User: What surface does this minibinder cover on its target, a Chloroflexota gamma-butyrobetaine hydroxylase-like N-terminal domain-containing protein?

Target: MRPTSITADRTKAILTITWDDGETSELPFKLLSDMCPCATCNEERNNPDPLKIIRPRSYELEAINPVGNYAISIMWRGGCRFGIYSWEYLREMADLLRGNASGDG

Starting binder: MIIEIRGGRVRLRFPWPPEGSGPGPQKIEQVEPMPESEARELRRRIRRAVRKGLSKEELFDEVVRIFDEFLPAFATQMRQNRHQLDMVFLLN

Modelled complex:
Amino acid sequence: MRPTSITADRTKAILTITWDDGETSELPFKLLSDMCPCATCNEERNNPDPLKIIRPRSYELEAINPVGNYAISIMWRGGCRFGIYSWEYLREMADLLRGNASGDG
Amino acid sequence: MIIEIRGGRVRLRFPWPPEGSGPGPQKIEQVEPMPESEARELRRRIRRAVRKGLSKEELFDEVVRIFDEFLPAFATQMRQNRHQLDMVFLLN
Repeated sequence: MRPTSITADRTKAILTITWDDGETSELPFKLLSDMCPCATCNEERNNPDPLKIIRPRSYELEAINPVGNYAISIMWRGGCRFGIYSWEYLREMADLLRGNASGDG
Repeated sequence: MIIEIRGGRVRLRFPWPPEGSGPGPQKIEQVEPMPESEARELRRRIRRAVRKGLSKEELFDEVVRIFDEFLPAFATQMRQNRHQLDMVFLLN
């Protein structure tokens, strides 16, 4: 599954992806930042320590750049700058958001 | 990089993949609405900068400074892509 177009709308704070299967996904910046796949963000998200410091996350897009032919990097102003979002990861997020997850109610 | 200022919107688009080959999105772009009065002034500033006959680097930096006044987030993205100094303007 590969994107054919990626559009960041800074006013709506939505990343819109059209896919080669004809589907369109709208991913809020909040979701993208909250679910940043980099190791630091993942460790922070999964840290069970009740005393952990919870730093505010940035939802302001600073930059979006290609990474090879398989991903984009997203840098958040004043936040995480190391997230690499593969096409697979982006599609999984989009499917979960839409409720297409195989969790099958 | 393609900078489009028309139709009530400003779009900043980067060619992708850089080689123009292989599987991947044909475009990655950022978009923001802009009122026509503001867009007209932005176009005027860009046209003036282009007419100065600046080097590629000087023009890029001047256009970034102009965008800092109107759309600072786009200026930030442009700085991240300074290695792509070639600009195409779609103005109306």

Model: It pairs a strand with the target's I6 to R10 stretch, sets a helix against target residues E62 to N65, and reaches target W87 with a loop. All structures and outcomes here are computed, not measured. Each variant edits the current lead, initially the starting binder, and replaces it only if predicted to be better.

User: Binder E29 hydrogen-bonds to target T7 and pairs backbones with I6 and A8; binder Q77 hydrogen-bonds to target N65 and the I64 backbone. With E29->K and Q77->Y, would the complex be more or less stable?

Model: Less stable, by prediction. No reliable binding arrangement emerges. Either edit could disrupt hydrogen bonding.

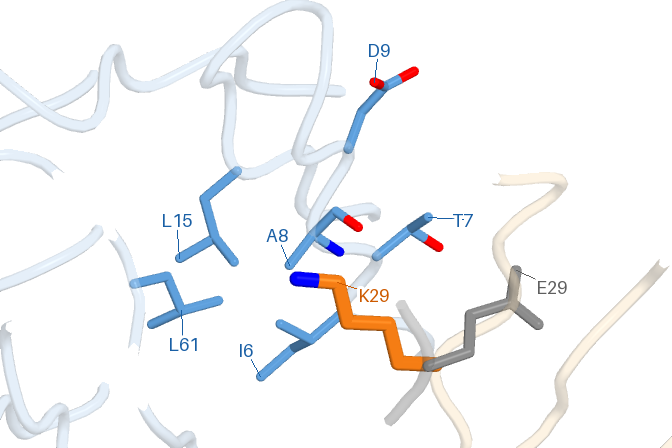
E29->K overlaid on the earlier pose near target I6, T7 and A8, with the old side chain gray, the new orange and target residues blue. Here and below, any dashes link polar atoms that lie close in one sampled model; the discussion ignores those that don't recur across predictions.

User: Binder Q77 also rests against target A63 and I64. If Q77->H were the only difference, would binding remain the same?

Model: No, predicted binding decreases, and the binder's placement becomes uncertain. A rigid ring probably cannot reproduce the amide's hydrogen-bond geometry.

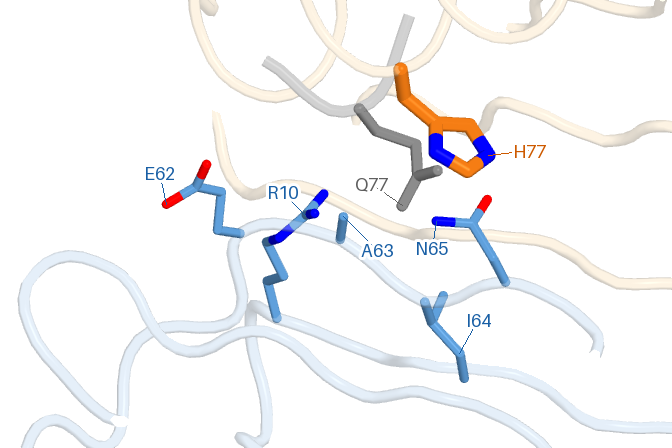
Q77->H beside target A63, I64 and N65.

User: Binder strand residue E32 only grazes target R10 and T11. Imagine E32->M: how would affinity compare?

Model: Predicted affinity is comparable. Methionine lies against R10, perhaps making up for the lost charge attraction.

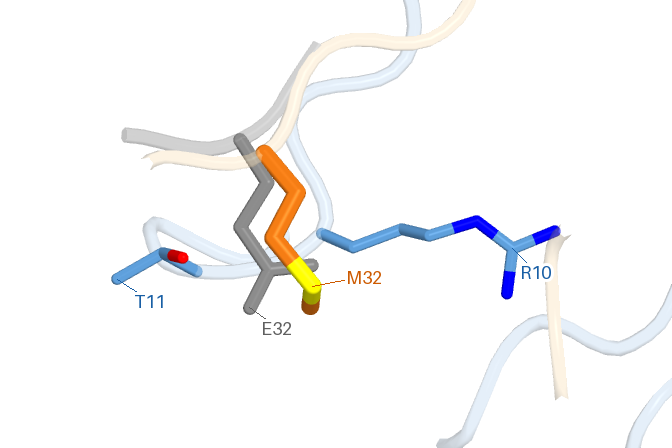
E32->M beside target R10 and T11.

User: Binder K27 touches target S5 and pairs backbones with I6. Would you expect K27->Q to help, alongside Q77->E at the target N65 contact?

Model: No, the pair should hinder engagement, and the model finds no dependable fit. Glutamate cannot donate hydrogen bonds as glutamine does, a plausible cause, though K27->Q may contribute.

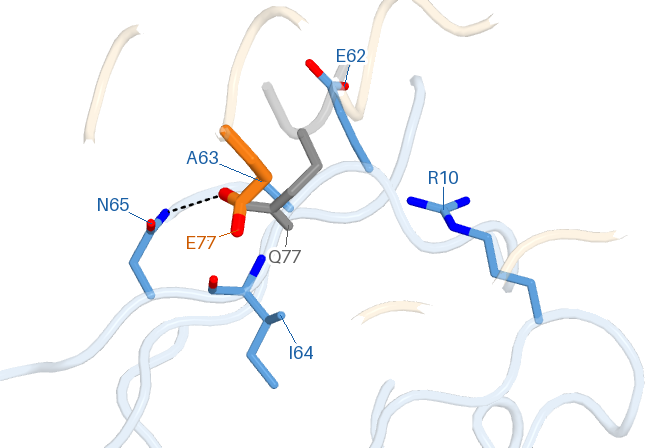
Q77->E near target E62, I64 and N65.

User: Say we engineer in E29->V, replacing the side chain bonded to target T7. Gain, loss, or no real change?

Model: A predicted loss, with no convincing complex. Valine suits strands but cannot hydrogen-bond to T7's hydroxyl, which suggests this position needs more than backbone pairing.

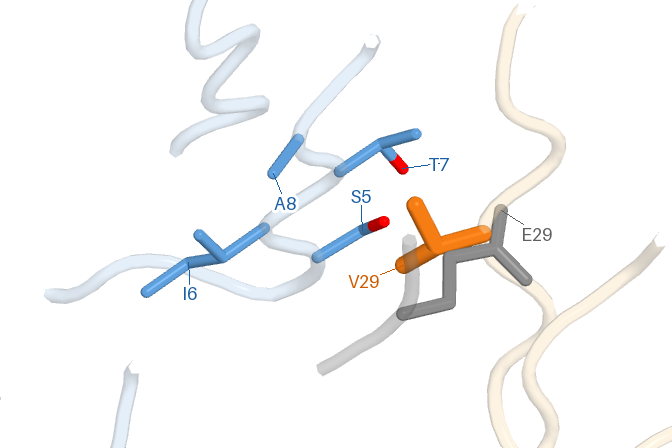
E29->V overlaid on the earlier pose near target I6, T7 and A8.

User: Binder Q77 bonds to target N65, which binder N81 just brushes. Would Q77->E with N81->L make the complex more or less stable?

Model: Less stable in the model, which cannot settle on a placement. Both edits remove amides near N65, so either may be responsible.

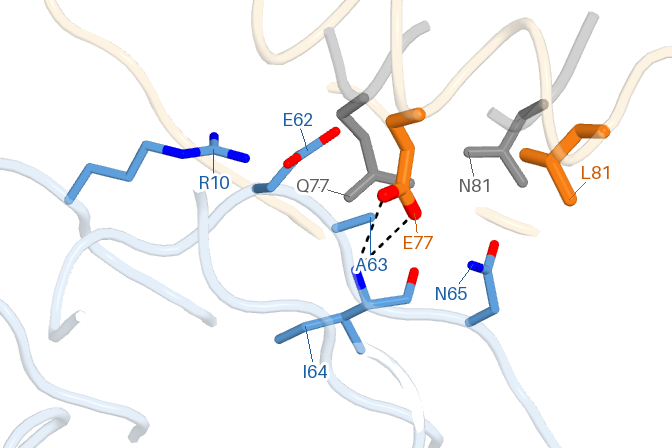
Q77->E and N81->L near target I64 and N65.

User: If K27->R, at the contact with target S5 and I6, were the only difference, would binding remain the same?

Model: Yes, it is predicted to. Arginine keeps the I6 backbone bond but leaves S5, and binder Q30 leaves target I64. Those side-chain contacts seem dispensable here.

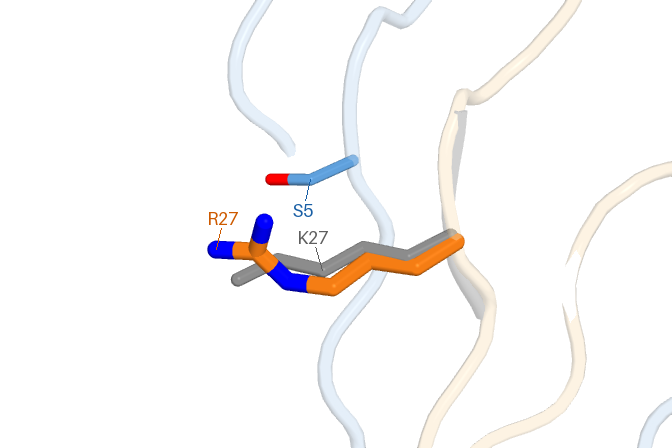
K27->R beside target S5.

User: In the binder's helix, A73 touches target R10, and Q77 bonds to I64 and N65. Imagine A73->F with Q77->F: how would affinity compare?

Model: Predicted affinity is lower, with no trustworthy arrangement. The rings may crowd the helix, and phenylalanine cannot supply the amide's bonds.

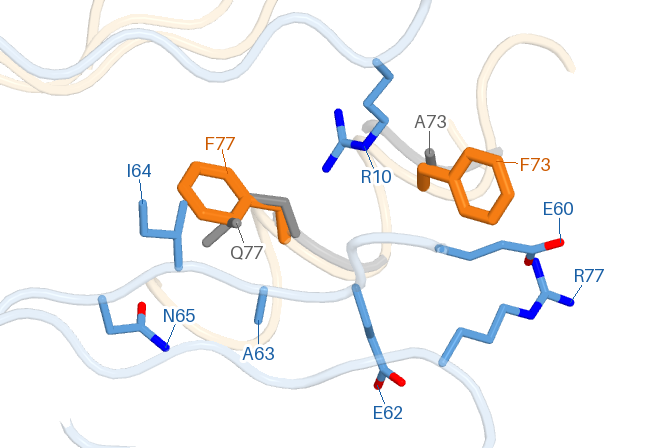
A73->F and Q77->F near target R10, E62, I64 and N65.

User: Binder P15, in another strand, has no lasting target contact. Would you expect P15->A to help?

Model: No, predicted engagement seems unaffected. Alanine makes no consistent contact either, and the fold apparently tolerates it.

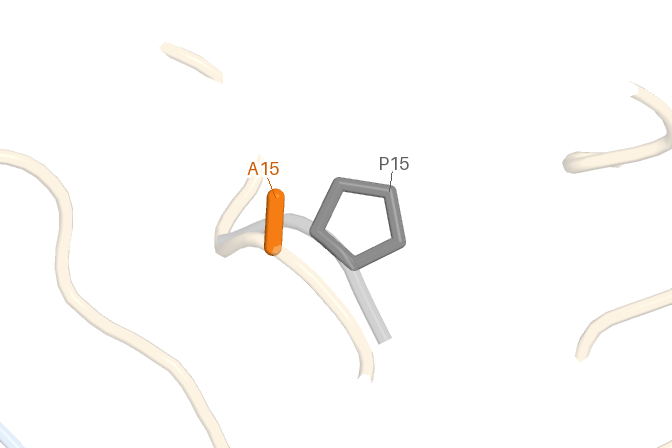
P15->A, with no target residue close enough to draw.

User: Binder loop residue P25 nestles against target P3, T4, I6 and W87, while binder A73 meets R10. Say we introduce P25->E and A73->K: gain, loss, or no real change?

Model: A predicted loss, leaving the docking uncertain. Glutamate may suit that largely nonpolar patch poorly, and lysine could repel R10.

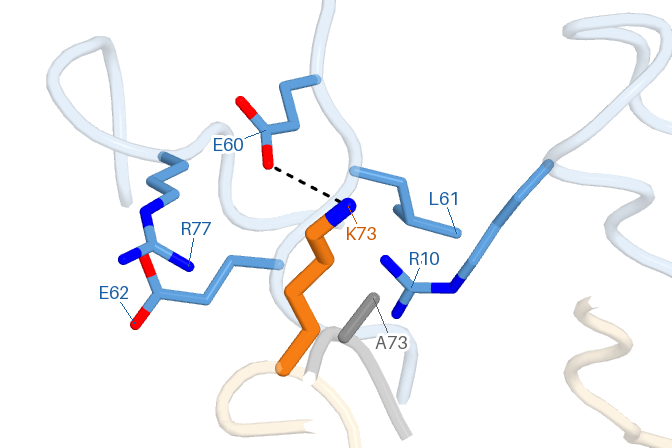
A73->K near target R10 and E62.

User: Binder S21 skims target N69, and binder E29 bonds to T7. Would S21->H with E29->Y make the complex more or less stable?

Model: Less stable, computationally, with no clear binding mode. Tyrosine may fit poorly beside T7, although histidine's share is unknown.

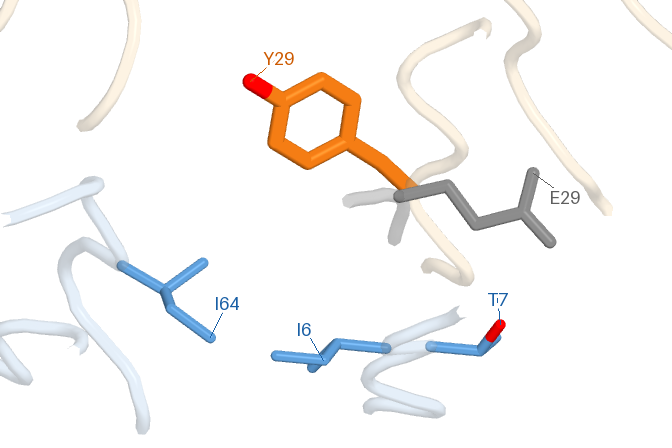
E29->Y overlaid on the earlier pose near target I6, T7 and I64.

User: If Q77->N, shortening the side chain against target A63, I64 and N65, were the only difference, would binding remain the same?

Model: No, predicted binding increases, making this the current lead. Asparagine keeps the A63 contact and the hydrogen bonds to N65 and the I64 backbone, though it and binder Q30 stop leaning on I64. A shorter amide may make those bonds with less flexibility to give up.

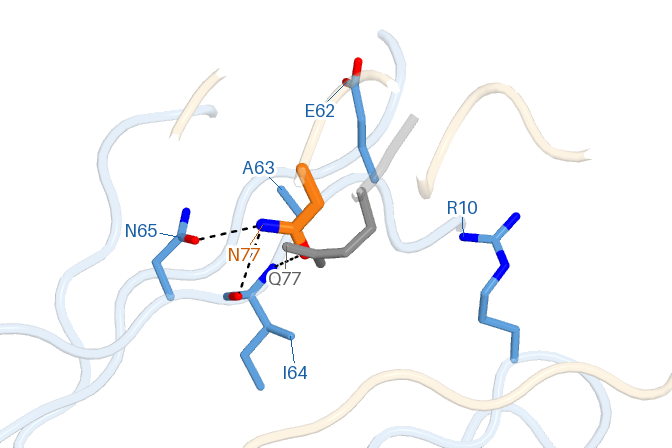
Q77->N beside target A63, I64 and N65.

User: Binder A73 now touches target E62, and P25 still meets P3, T4, I6 and W87. Imagine P25->E with A73->D: how would affinity compare?

Model: Predicted affinity is far lower, without a credible complex. Aspartate could repel E62, while glutamate again puts charge on a nonpolar patch. Their effects cannot be separated.

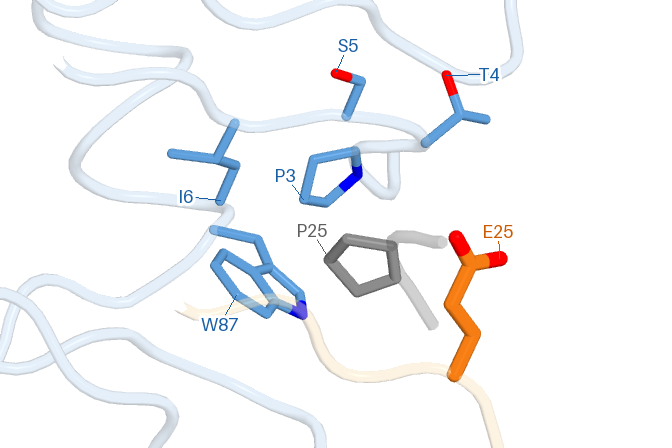
P25->E overlaid on the earlier pose near target P3, I6 and W87.

User: Binder E32 now forms a salt bridge with target R10. Would you expect E32->R to help, together with P25->L at the P3 and W87 patch?

Model: No, predicted engagement is about unchanged, so the current lead stays. However, the binder sits differently, and neither new residue holds a target contact. This says little about their fit in the earlier arrangement.

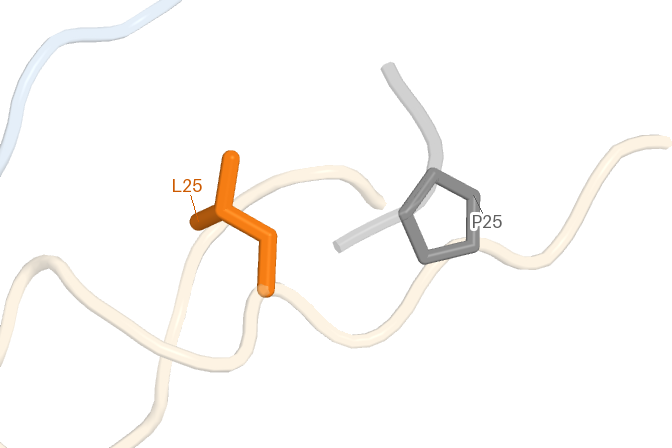
P25->L, with the old binder overlaid on the new pose and no target residue close enough to draw.

User: Binder K27 meets target S5 and I6; binder loop residue L85 has no regular contact. Say we add K27->Y and L85->P: gain, loss, or no real change?

Model: A large predicted gain, and both edits join the current lead. Tyrosine keeps lysine's contacts, proline gains none, and binder T76 loses a hydrogen bond to target E62, so contacts do not explain it. Tyrosine might steady the strand, or proline the loop.

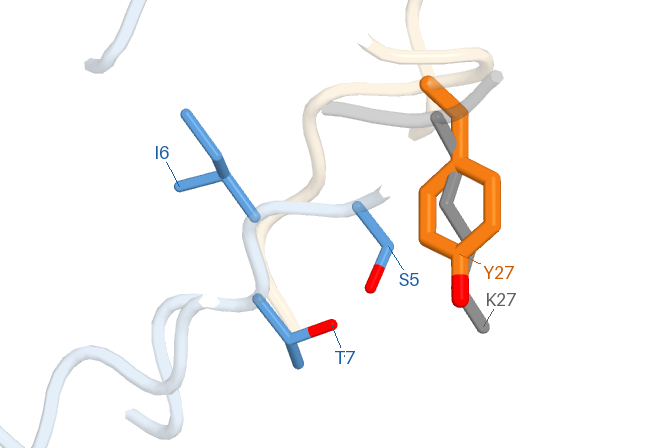
K27->Y beside target S5, I6 and T7.

User: Binder P25 now rests on target P3 and W87, and binder Y27 meets S5 and I6. Would P25->L with Y27->I make the complex more or less stable?

Model: Far less stable by prediction, with no reliable placement. Losing proline's rigidity or tyrosine's ring could matter, though P25->L was tolerated earlier in a different arrangement.

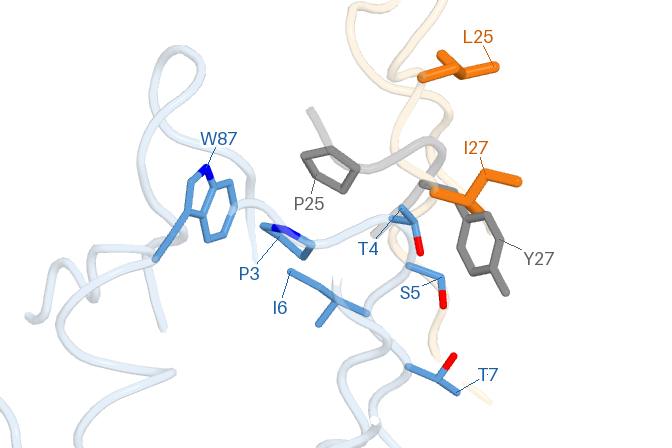
P25->L and Y27->I near target P3, S5, I6 and W87.

User: Binder W16 touches target P66, G68, N69 and W87; binder P33 touches T11. If W16->M and P33->E were the only differences, would binding remain the same?

Model: No, predicted binding increases, and the current lead takes both. Methionine retains P66 and W87, while E33 adds a backbone hydrogen bond to T11. Binder P25 gains target S5 and I6, and binder Q30 loses its bond to R10. Methionine may let the loop settle, or replacing proline may free the backbone to bond; neither is tested alone.

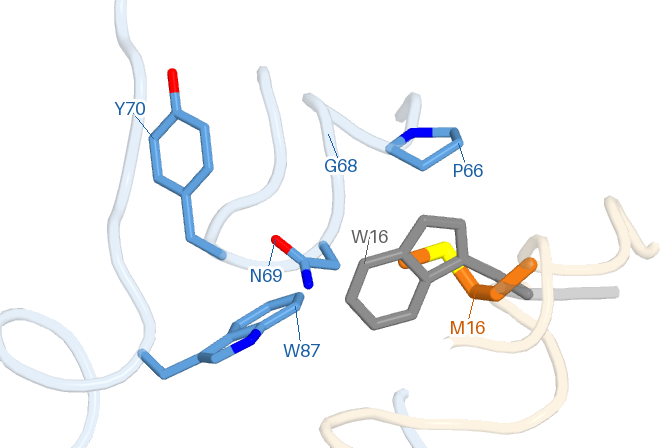
W16->M near target P66, G68, N69 and W87.

User: Binder Q26 only lightly meets target T4, and binder N77 bonds to I64 and N65. Imagine Q26->R with N77->L: how would affinity compare?

Model: Predicted affinity is far lower. R26 gains a backbone bond to T4, but leucine merely grazes I64. Binder I28 leaves target I72, and binder Q30 trades L61 and E62 for R10. Losing the amide is the likelier cause, given Q77->H.

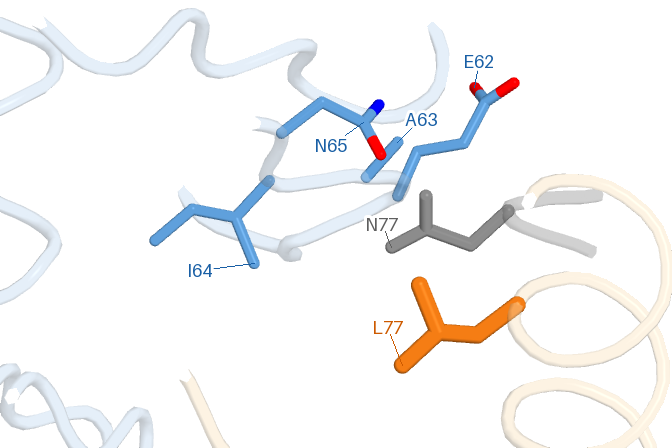
N77->L beside target A63, I64 and N65.

User: Which design comes out best, and what does this target want?

Model: The best carries W16->M, K27->Y, P33->E, Q77->N and L85->P. It has a confidently modelled interface and far better predicted binding than the start.

Final binder: MIIEIRGGRVRLRFPMPPEGSGPGPQYIEQVEEMPESEARELRRRIRRAVRKGLSKEELFDEVVRIFDEFLPAFATNMRQNRHQPDMVFLLN

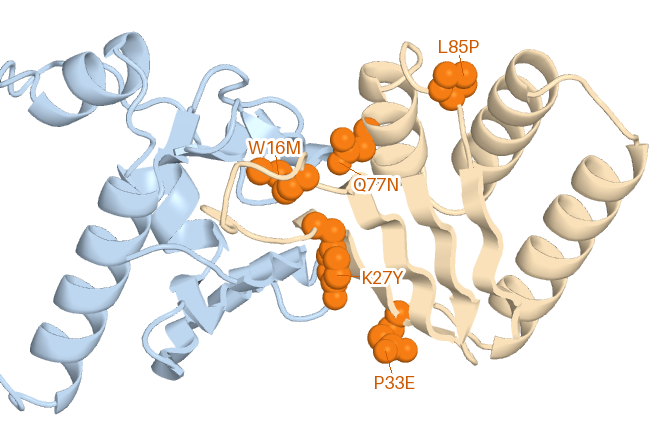
The final complex, with the target pale blue, the binder pale orange and changed side chains as orange spheres.

The predictions favor a binder strand whose E29 and V31 pair with the backbone of target I6, A8 and R10, with glutamate at 29 bonding to T7. They favor an amide at binder 77, preferably asparagine, for target N65 and the I64 backbone. Nonpolar binder residues M16, P25 and I28 cover target P3, I6, I64, P66, I72 and W87.

Binder Y27 and P85 are favored as a pair, though neither is a clear contact in the final model, while binder positions 15 and 32 tolerate the edits tried alone. The predictions discourage valine at binder 29 and histidine at 77. Less certainly, because the edits come in pairs, they disfavor other departures from E29 or the amide at 77, glutamate at 25, and bulk or charge in place of A73.